User: The site on this DUF6894 family protein from Lichenihabitans sp. Uapishka_5 mixes nonpolar helix and strand residues with many charged ones, mostly acidic. How can a nanobody satisfy both kinds of chemistry?

Target: MPFLFIHLRDSEYCARDEGAEFDTPEAALAFGVKGAVALASEEIGKGHQGTAIVVNIEQEDGTRLLTSAVAVSVSPLMAVESYDIILQ

Starting nanobody: EVQLQESGGGLVQAGGSLRLSCAASGRTSSVDIMGWFRQAPGKEREFVAEIFLRRGSTYYADSVKGRFTISRDNAKNTVYLQMNSLKPEDTAVYYCAAKNRFARDYHYWGQGTQVTVSS

A model of the two together, with the target as the first chain:
């Protein structure tokens, strides 16, 4: 089983990881994506309007095998004048 | 829920040593990383050291490198902070903290133990 590293990062934070064995790089990515969802949820709960977390799967030597991203945003929805303009 | 209990604080002369302990109880299977923070009077709480419990990787603040050593005993769900060559500026309340592998912030905190280093 390959020994792989899962690095989660956003513009201000890069989590350390000590690595683990996974059946495949894709299994590691799935596990990392679940972690990124949890991290994004925590950040939104602090009142941030959005966050994007990059998930990188790497070998010990730093070779990047897979990458993905989890982006979460909270958009306020309200009536806008631009809709009225369109109807004119 | 995870509970953390620190012990081993006290009064020590400059140049001396102390060993702090932090015992974790409750749902400890959700804890992947444990660490130590400290807060001196009138200052913000600062990171001291952390250890990844499964493989034992360690990280230290620059101000304590070479003097402090974090270690773990997974059978006892306990981490230790060995503090050597103590200085008066190490005087603070020391807090144990714990988090899961991917967390940005520490979620679980002890009540703290006082360390006082006299000159």
């Amino acid at each position: 089983m390959p020994f792989l590293f899962i690095h989660l990062r956003d513009s201000e934070y890069c989590a350390r990881d000590e690595g683990a064995e996974f059946d495949t790089p894709e299994a590691a990515l799935a596990f990392g994506v679940k972690g990124a969802v949890a991290l994004a949820s925590e950040e939104i709960g602090k009142g941030h309007q959005g966050t994007a977390i990059v998930v990188n799967i790497e070998q010990e030597d730093g070779t990047r095998l897979l990458t993905s991203a989890v982006a979460v945003s909270v958009s306020p929805l309200m009536a806008v004048e631009s809709y009225d303009i369109i109807l004119q | 829920e995870v509970q953390l209990q620190e012990s081993g604080g006290g009064l020590v002369q400059a140049g001396g040593s102390l060993r702090l302990s932090c015992a974790a109880s409750g749902r400890t299977s959700s804890v992947d990383i444990m660490g130590w923070f400290r807060q001196a009077p009138g200052k913000e709480r600062e990171f001291v050291a952390e250890i990844f419990l499964r493989r034992g990787s360690t990280y230290y603040a620059d101000s304590v490198k070479g003097r402090f050593t974090i270690s773990r005993d997974n059978a006892k769900n306990t981490v230790y902070l060995q503090m050597n060559s103590l200085k008066p500026e190490d005087t603070a309340v020391y807090y144990c903290a714990a988090k899961n592998r991917f967390a940005r912030d520490y979620h679980y905190w002890g009540q703290g133990t006082q360390v006082t280093v006299s000159s």

Expert: It starts by using CDR2 against the target loop around R16 to E18, while CDR3 also reaches the helical and strand residues. All structures and binding effects here are computed rather than measured, and may be mistaken. Numbering is sequential along each chain, with no antibody scheme. Each variant is a mutated nanobody, compared with the baseline, the best design so far.

User: What does D105K do in CDR3? The aspartate forms a salt bridge with target K46 and lies near target E42.

Expert: It is a large predicted loss, and the nanobody has no reliable placement. A positive charge beside target K46 probably turns attraction into repulsion.

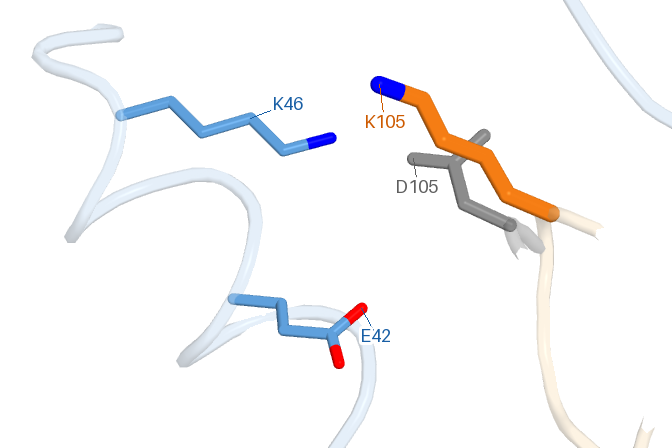
D105K beside target E42 and K46, with the old side chain gray, the new one orange and target residues blue. In every panel, a dashed line is a polar contact in that particular model; the description keeps to bonds found in a majority of the models.

User: And F102L+A103K in CDR3? F102 rests against target I6, L8, F31 and G35, while A103 grazes target Y13.

Expert: This variant is far less likely to bind, by the model, and no convincing complex emerges. Leucine may underfill the nonpolar patch, or lysine may bring charge too close to it; the pair cannot separate these effects.

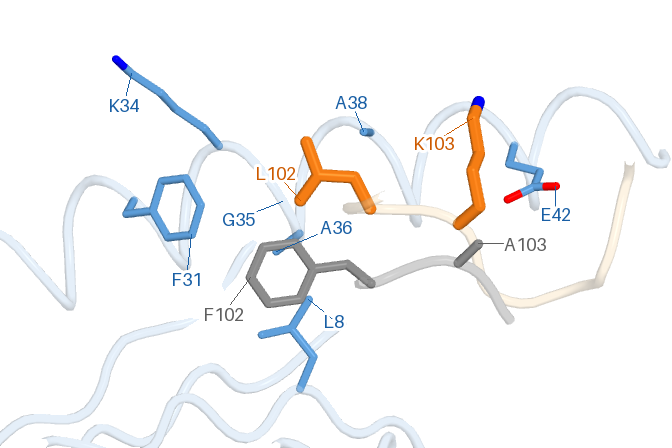
F102L+A103K laid onto the earlier design's pose, with target residues including L8, F31, G35 and E42.

User: What about R104F? This CDR3 arginine forms salt bridges with target D10 and E43, touches Y13 and sits near the target's positive K46.

Expert: It outperforms the start in silico and becomes the baseline. The ring contacts target L8, R9, D10, Y13, A15, L39 and I53. Burying that surface plausibly repays the lost salt bridges, which compete with water. In CDR2, S57 gains hydrogen bonds to target E18, R55 loses one, and F52 reaches target D17.

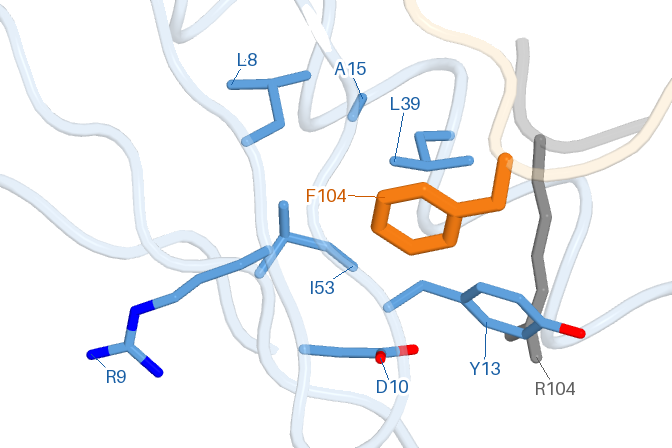
R104F among target L8, R9, D10, Y13, A15, L39 and I53.

User: How does F102H fare, where phenylalanine now meets target I6, L8, F31, G32 and G35?

Expert: It is predicted to be severely damaging, leaving no dependable binding mode. Histidine is aromatic but smaller and more polar, probably a poor match for these oily side chains.

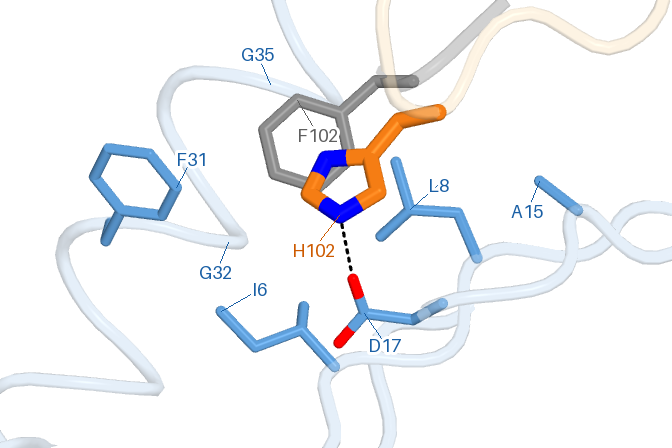
F102H with nearby target residues including I6, L8, F31 and G35.

User: And F102R, against that same patch?

Expert: This is a much poorer predicted binder, with no trustworthy arrangement on the target. Pulling a charged group out of water into nonpolar surroundings is likely too costly.

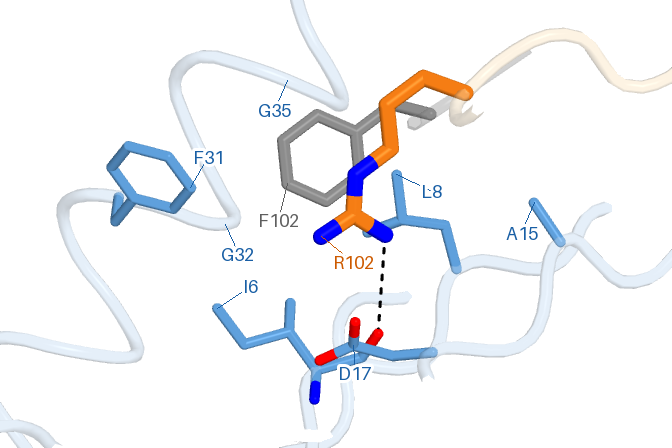
F102R with target residues including I6, L8, D17 and F31.

User: In CDR2, F52 lies along target R16, D17 and E18. What happens with F52Y?

Expert: It underperforms in silico. Of those three, tyrosine touches only E18. Binder E50 loses its salt bridge and S57 its hydrogen bonds, although R54 and R55 gain hydrogen bonds to target E18. The added hydroxyl seems to shift how the loops meet.

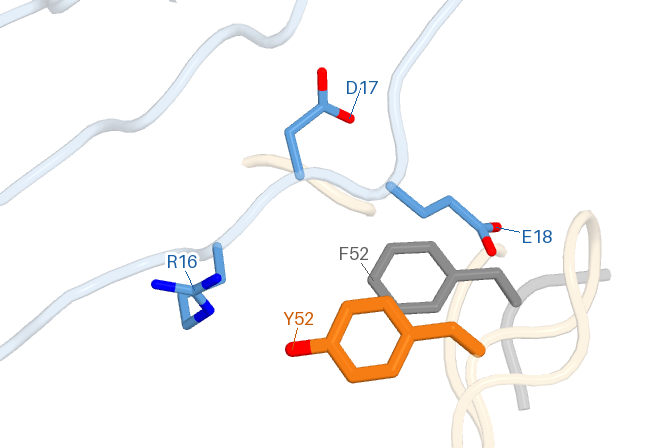
F52Y next to target R16, D17 and E18.

User: What of R101S, at the CDR3 arginine that pairs with target D17?

Expert: The predicted loss is large, and the complex is too uncertain to read contacts from. Serine is short and neutral, which suggests the salt bridge is an important anchor.

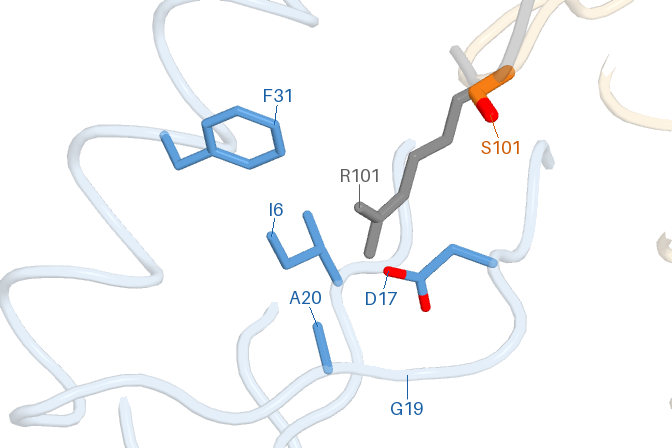
R101S with target I6, D17, G19, A20 and F31.

User: R55 in CDR2 leans on target F3 and E18, with a backbone hydrogen bond to the latter. How does R55K compare?

Expert: It is less likely to bind, by the model. Lysine still touches target E18, but the F3 contact and that hydrogen bond disappear, as does binder S57's backbone bond. Charge alone apparently cannot replace arginine's broad, flat tip.

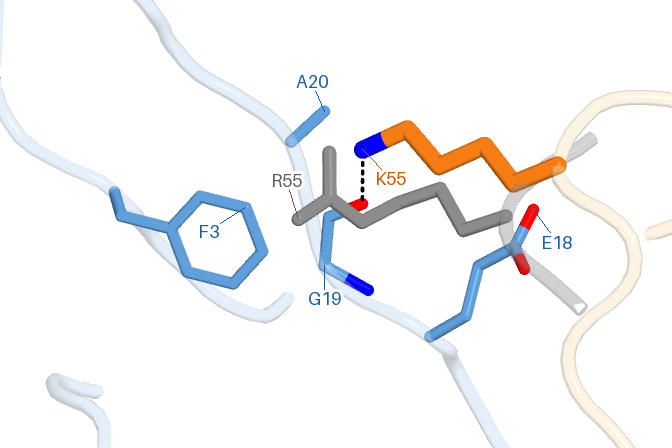
R55K near target F3, E18, G19 and A20.

User: And E50Q, at the CDR2 glutamate that forms a salt bridge with target R16?

Expert: The mutation is predicted to be damaging. Glutamine makes no consistent target contact, binder R54 loses a hydrogen bond to the target G19 backbone, and binder S57 packs less against target E18. Since the shape hardly changes, the negative charge probably matters.

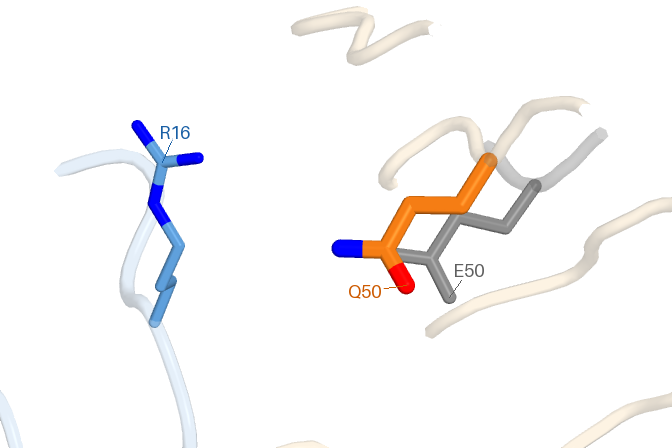
E50Q opposite target R16.

User: What about F52Y+Y59F in CDR2? F52 covers target R16 through E18, and Y59 also touches R16.

Expert: The pair underperforms heavily in silico, with no credible placement. F52Y alone has a milder effect, hinting that the Y59 hydroxyl helps, at least in this combination, though its contacts do not show how.

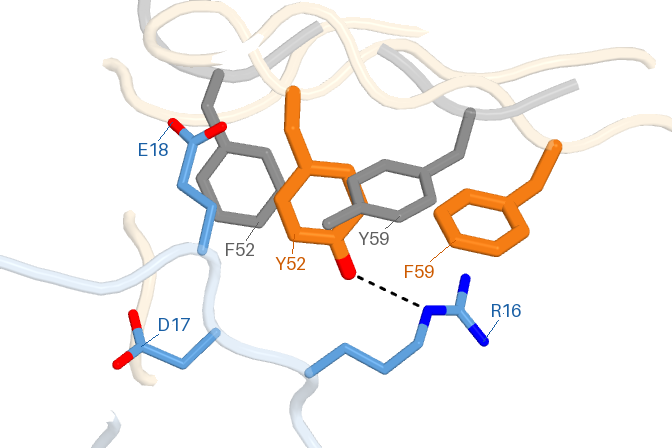
F52Y+Y59F alongside target R16, D17 and E18.

User: G56 in CDR2 only brushes target E18. What does G56D do?

Expert: It is predicted to be tolerated, about level with the baseline, and is not carried forward. Aspartate also just skims target E18, and binder S57 loses its backbone hydrogen bond. The position seems too peripheral for the charge to count.

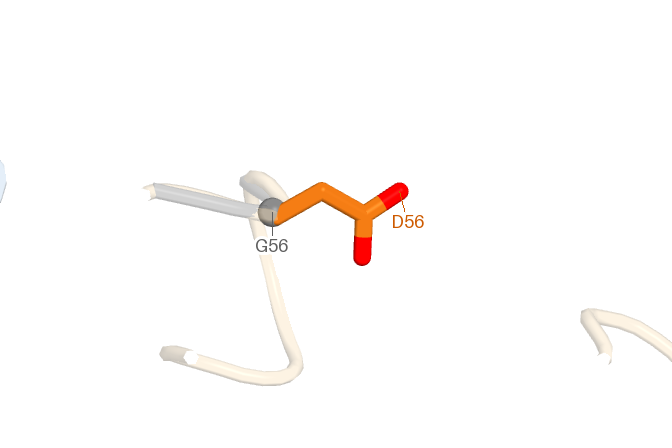
G56D, with no target residue close enough to be drawn.

User: How about R55H, replacing the arginine against target F3 and E18?

Expert: That gives a poorer predicted binder. Histidine keeps the packing and backbone bond with target E18 but misses F3, presumably for lack of reach. Binder R54 and S57 also each lose a hydrogen bond.

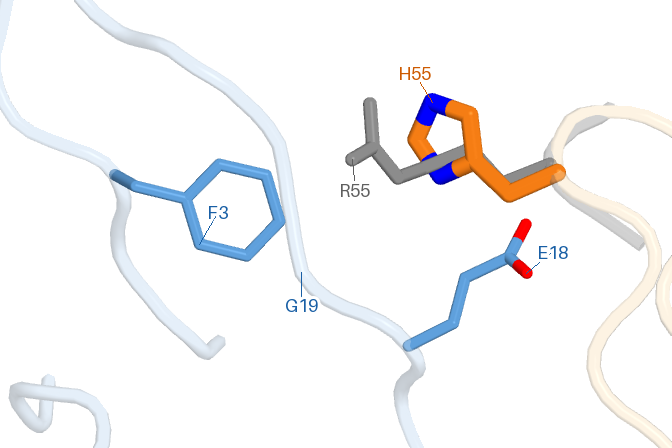
R55H near target F3, E18 and G19.

User: What happens with A103F+D105H in CDR3? A103 now lightly touches target A15 and L39, while D105 pairs with target K46 but sits near the target's negative E43.

Expert: This is a predicted gain, and both mutations join R104F in the baseline. F103 lies against target A38, L39 and E42, and H105 against target Y13, so the K46 salt bridge is dispensable here. Covering more helix and easing acidic repulsion could each help, but neither mutation can be credited alone.

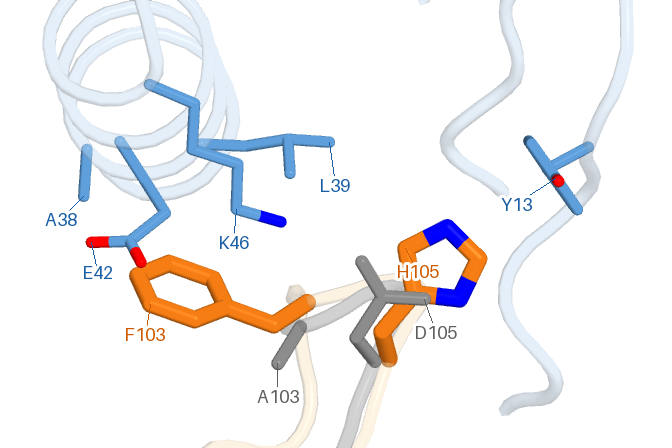
A103F+D105H with target Y13, A38, L39, E42 and K46.

User: And F104I? The ring currently contacts target L8, R9, D10, Y13, C14, A15, L39 and I53.

Expert: By the model, binding becomes far less likely, and no clear docking position remains. Being nonpolar seems insufficient: a compact, branched side chain probably cannot span the surface that a flat ring covers.

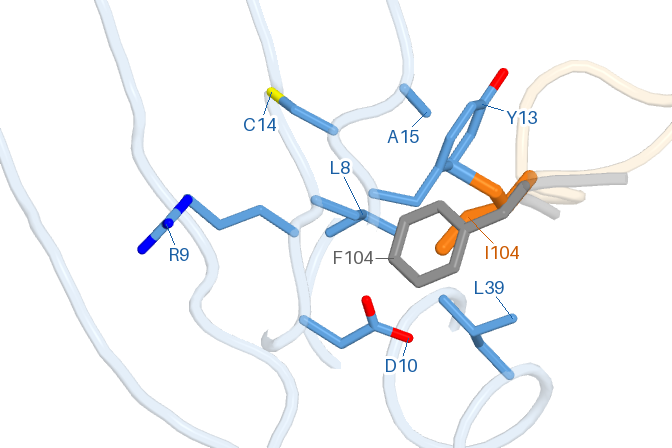
F104I among target residues including L8, D10, Y13 and L39.

User: What does R55Q do, given the arginine's contacts with target F3 and E18?

Expert: It brings a large predicted loss. Glutamine holds on to target E18 but not F3, while binder S57 loses its packing and backbone bond with E18. Every replacement at 55 gives up target F3, so arginine's reach and shape likely matter, and lacking any positive charge may add to the cost.

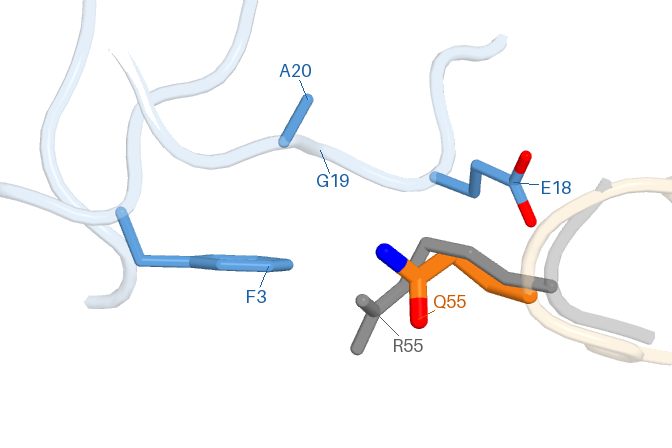
R55Q beside target F3, E18, G19 and A20.

User: And Y59S, where the CDR2 tyrosine rests on target R16?

Expert: It underperforms the baseline in silico. Serine scarcely reaches target R16, and binder S57 loses its hydrogen bonds and packing with target E18. The ring may provide a platform for the arginine that also steadies neighbouring contacts.

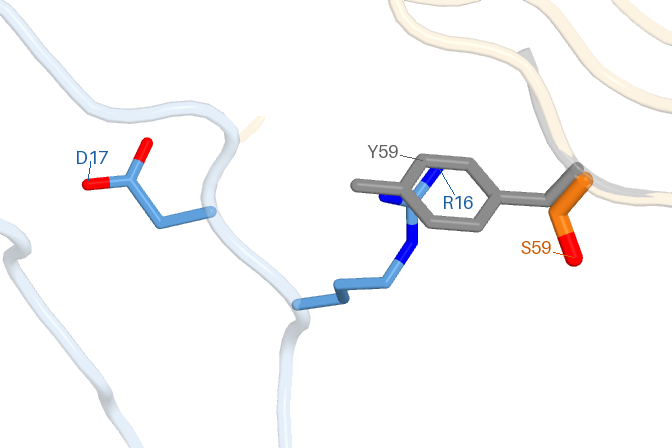
Y59S with target R16 and D17.

User: What about F102W, where phenylalanine sits on target I6, L8, F31, G32 and G35?

Expert: Tryptophan is predicted to be advantageous and enters the baseline. It touches the same residues, so new partners do not explain the result. Its larger ring may fill the space over the target glycines more completely, consistent with the setbacks for smaller or more polar replacements.

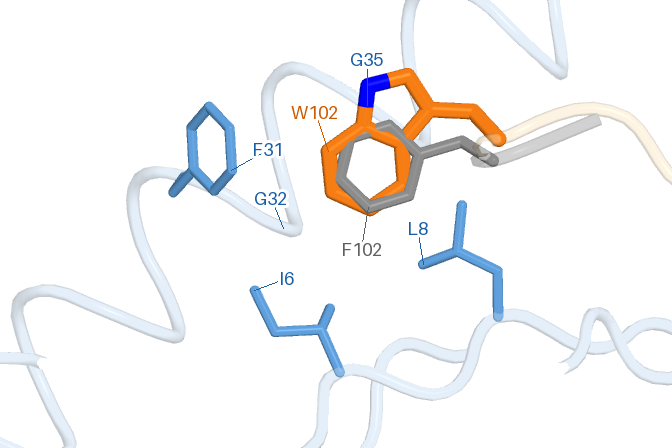
F102W against target I6, L8, F31, G32 and G35.

User: How does F52L+G56S fare in CDR2? F52 contacts target R16, D17 and E18, and G56 is at the fringe of E18.

Expert: The variant is a poorer predicted binder. Both new residues keep their predecessors' partners, so the contacts offer no explanation. Leucine may fit less snugly, or serine may restrict the loop's backbone.

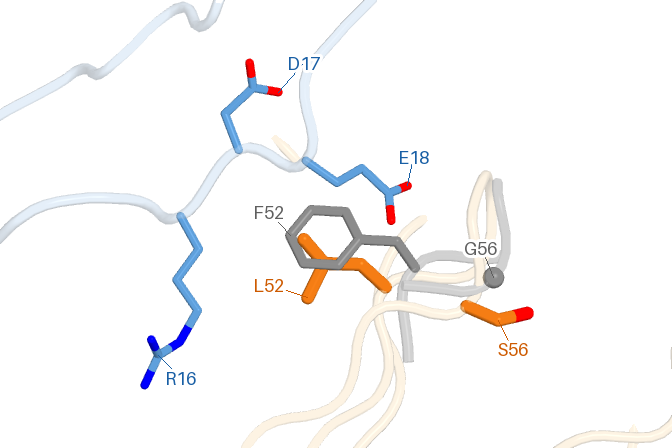
F52L+G56S along target R16, D17 and E18.

User: And R101V, at the arginine paired with target D17?

Expert: It is predicted to be highly damaging, and the nanobody cannot be placed with any certainty. Like serine, valine lacks both length and charge, again pointing to the salt bridge.

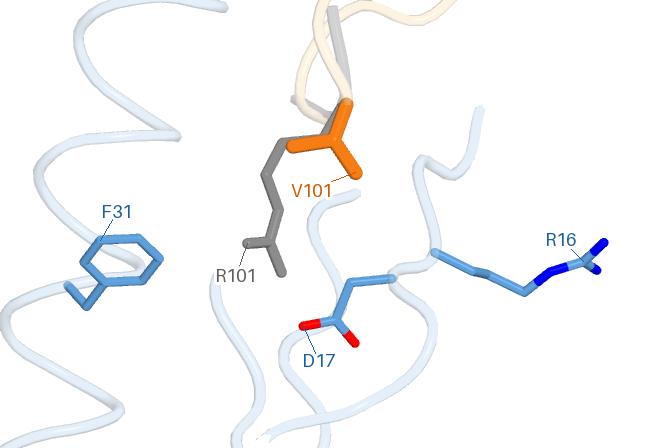
R101V near target R16, D17 and F31.

User: Which design comes out best overall, and what does this target want from a binder?

Expert: The best carries F102W+A103F+R104F+D105H. It far outperforms the start in silico, with moderate confidence in its predicted interface.

Final nanobody: EVQLQESGGGLVQAGGSLRLSCAASGRTSSVDIMGWFRQAPGKEREFVAEIFLRRGSTYYADSVKGRFTISRDNAKNTVYLQMNSLKPEDTAVYYCAAKNRWFFHYHYWGQGTQVTVSS

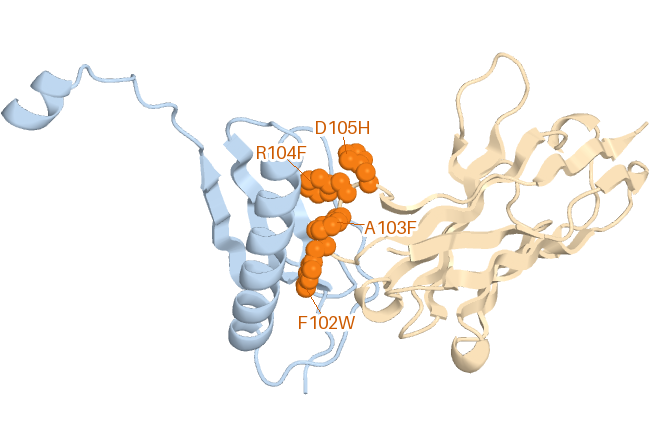
The whole final complex, with the target pale blue, the binder pale orange and the side chains of F102W+A103F+R104F+D105H as orange spheres.

The predictions favor an aromatic CDR3. They call for a large, mostly nonpolar ring at 102, preferably tryptophan, over target I6, L8 and F31, and phenylalanine at 104 among target L8, Y13 and L39. Binder F103 and H105 extend this surface, though they are supported only as a pair.

At the target's charged loop, they favor matching charges, with binder R101 against target D17 and binder E50 against target R16. Binder F52 and Y59 lay rings along that loop, S57 hydrogen-bonds to target E18, and R55 spans target E18 and F3. Binder position 56 tolerates aspartate without benefit.

The changes to avoid, by these predictions, are histidine or arginine at 102, isoleucine at 104, lysine at 105, a hydroxyl on the ring at 52, loss of the ring at 59, and replacement of the charged residues at 50, 55 and 101.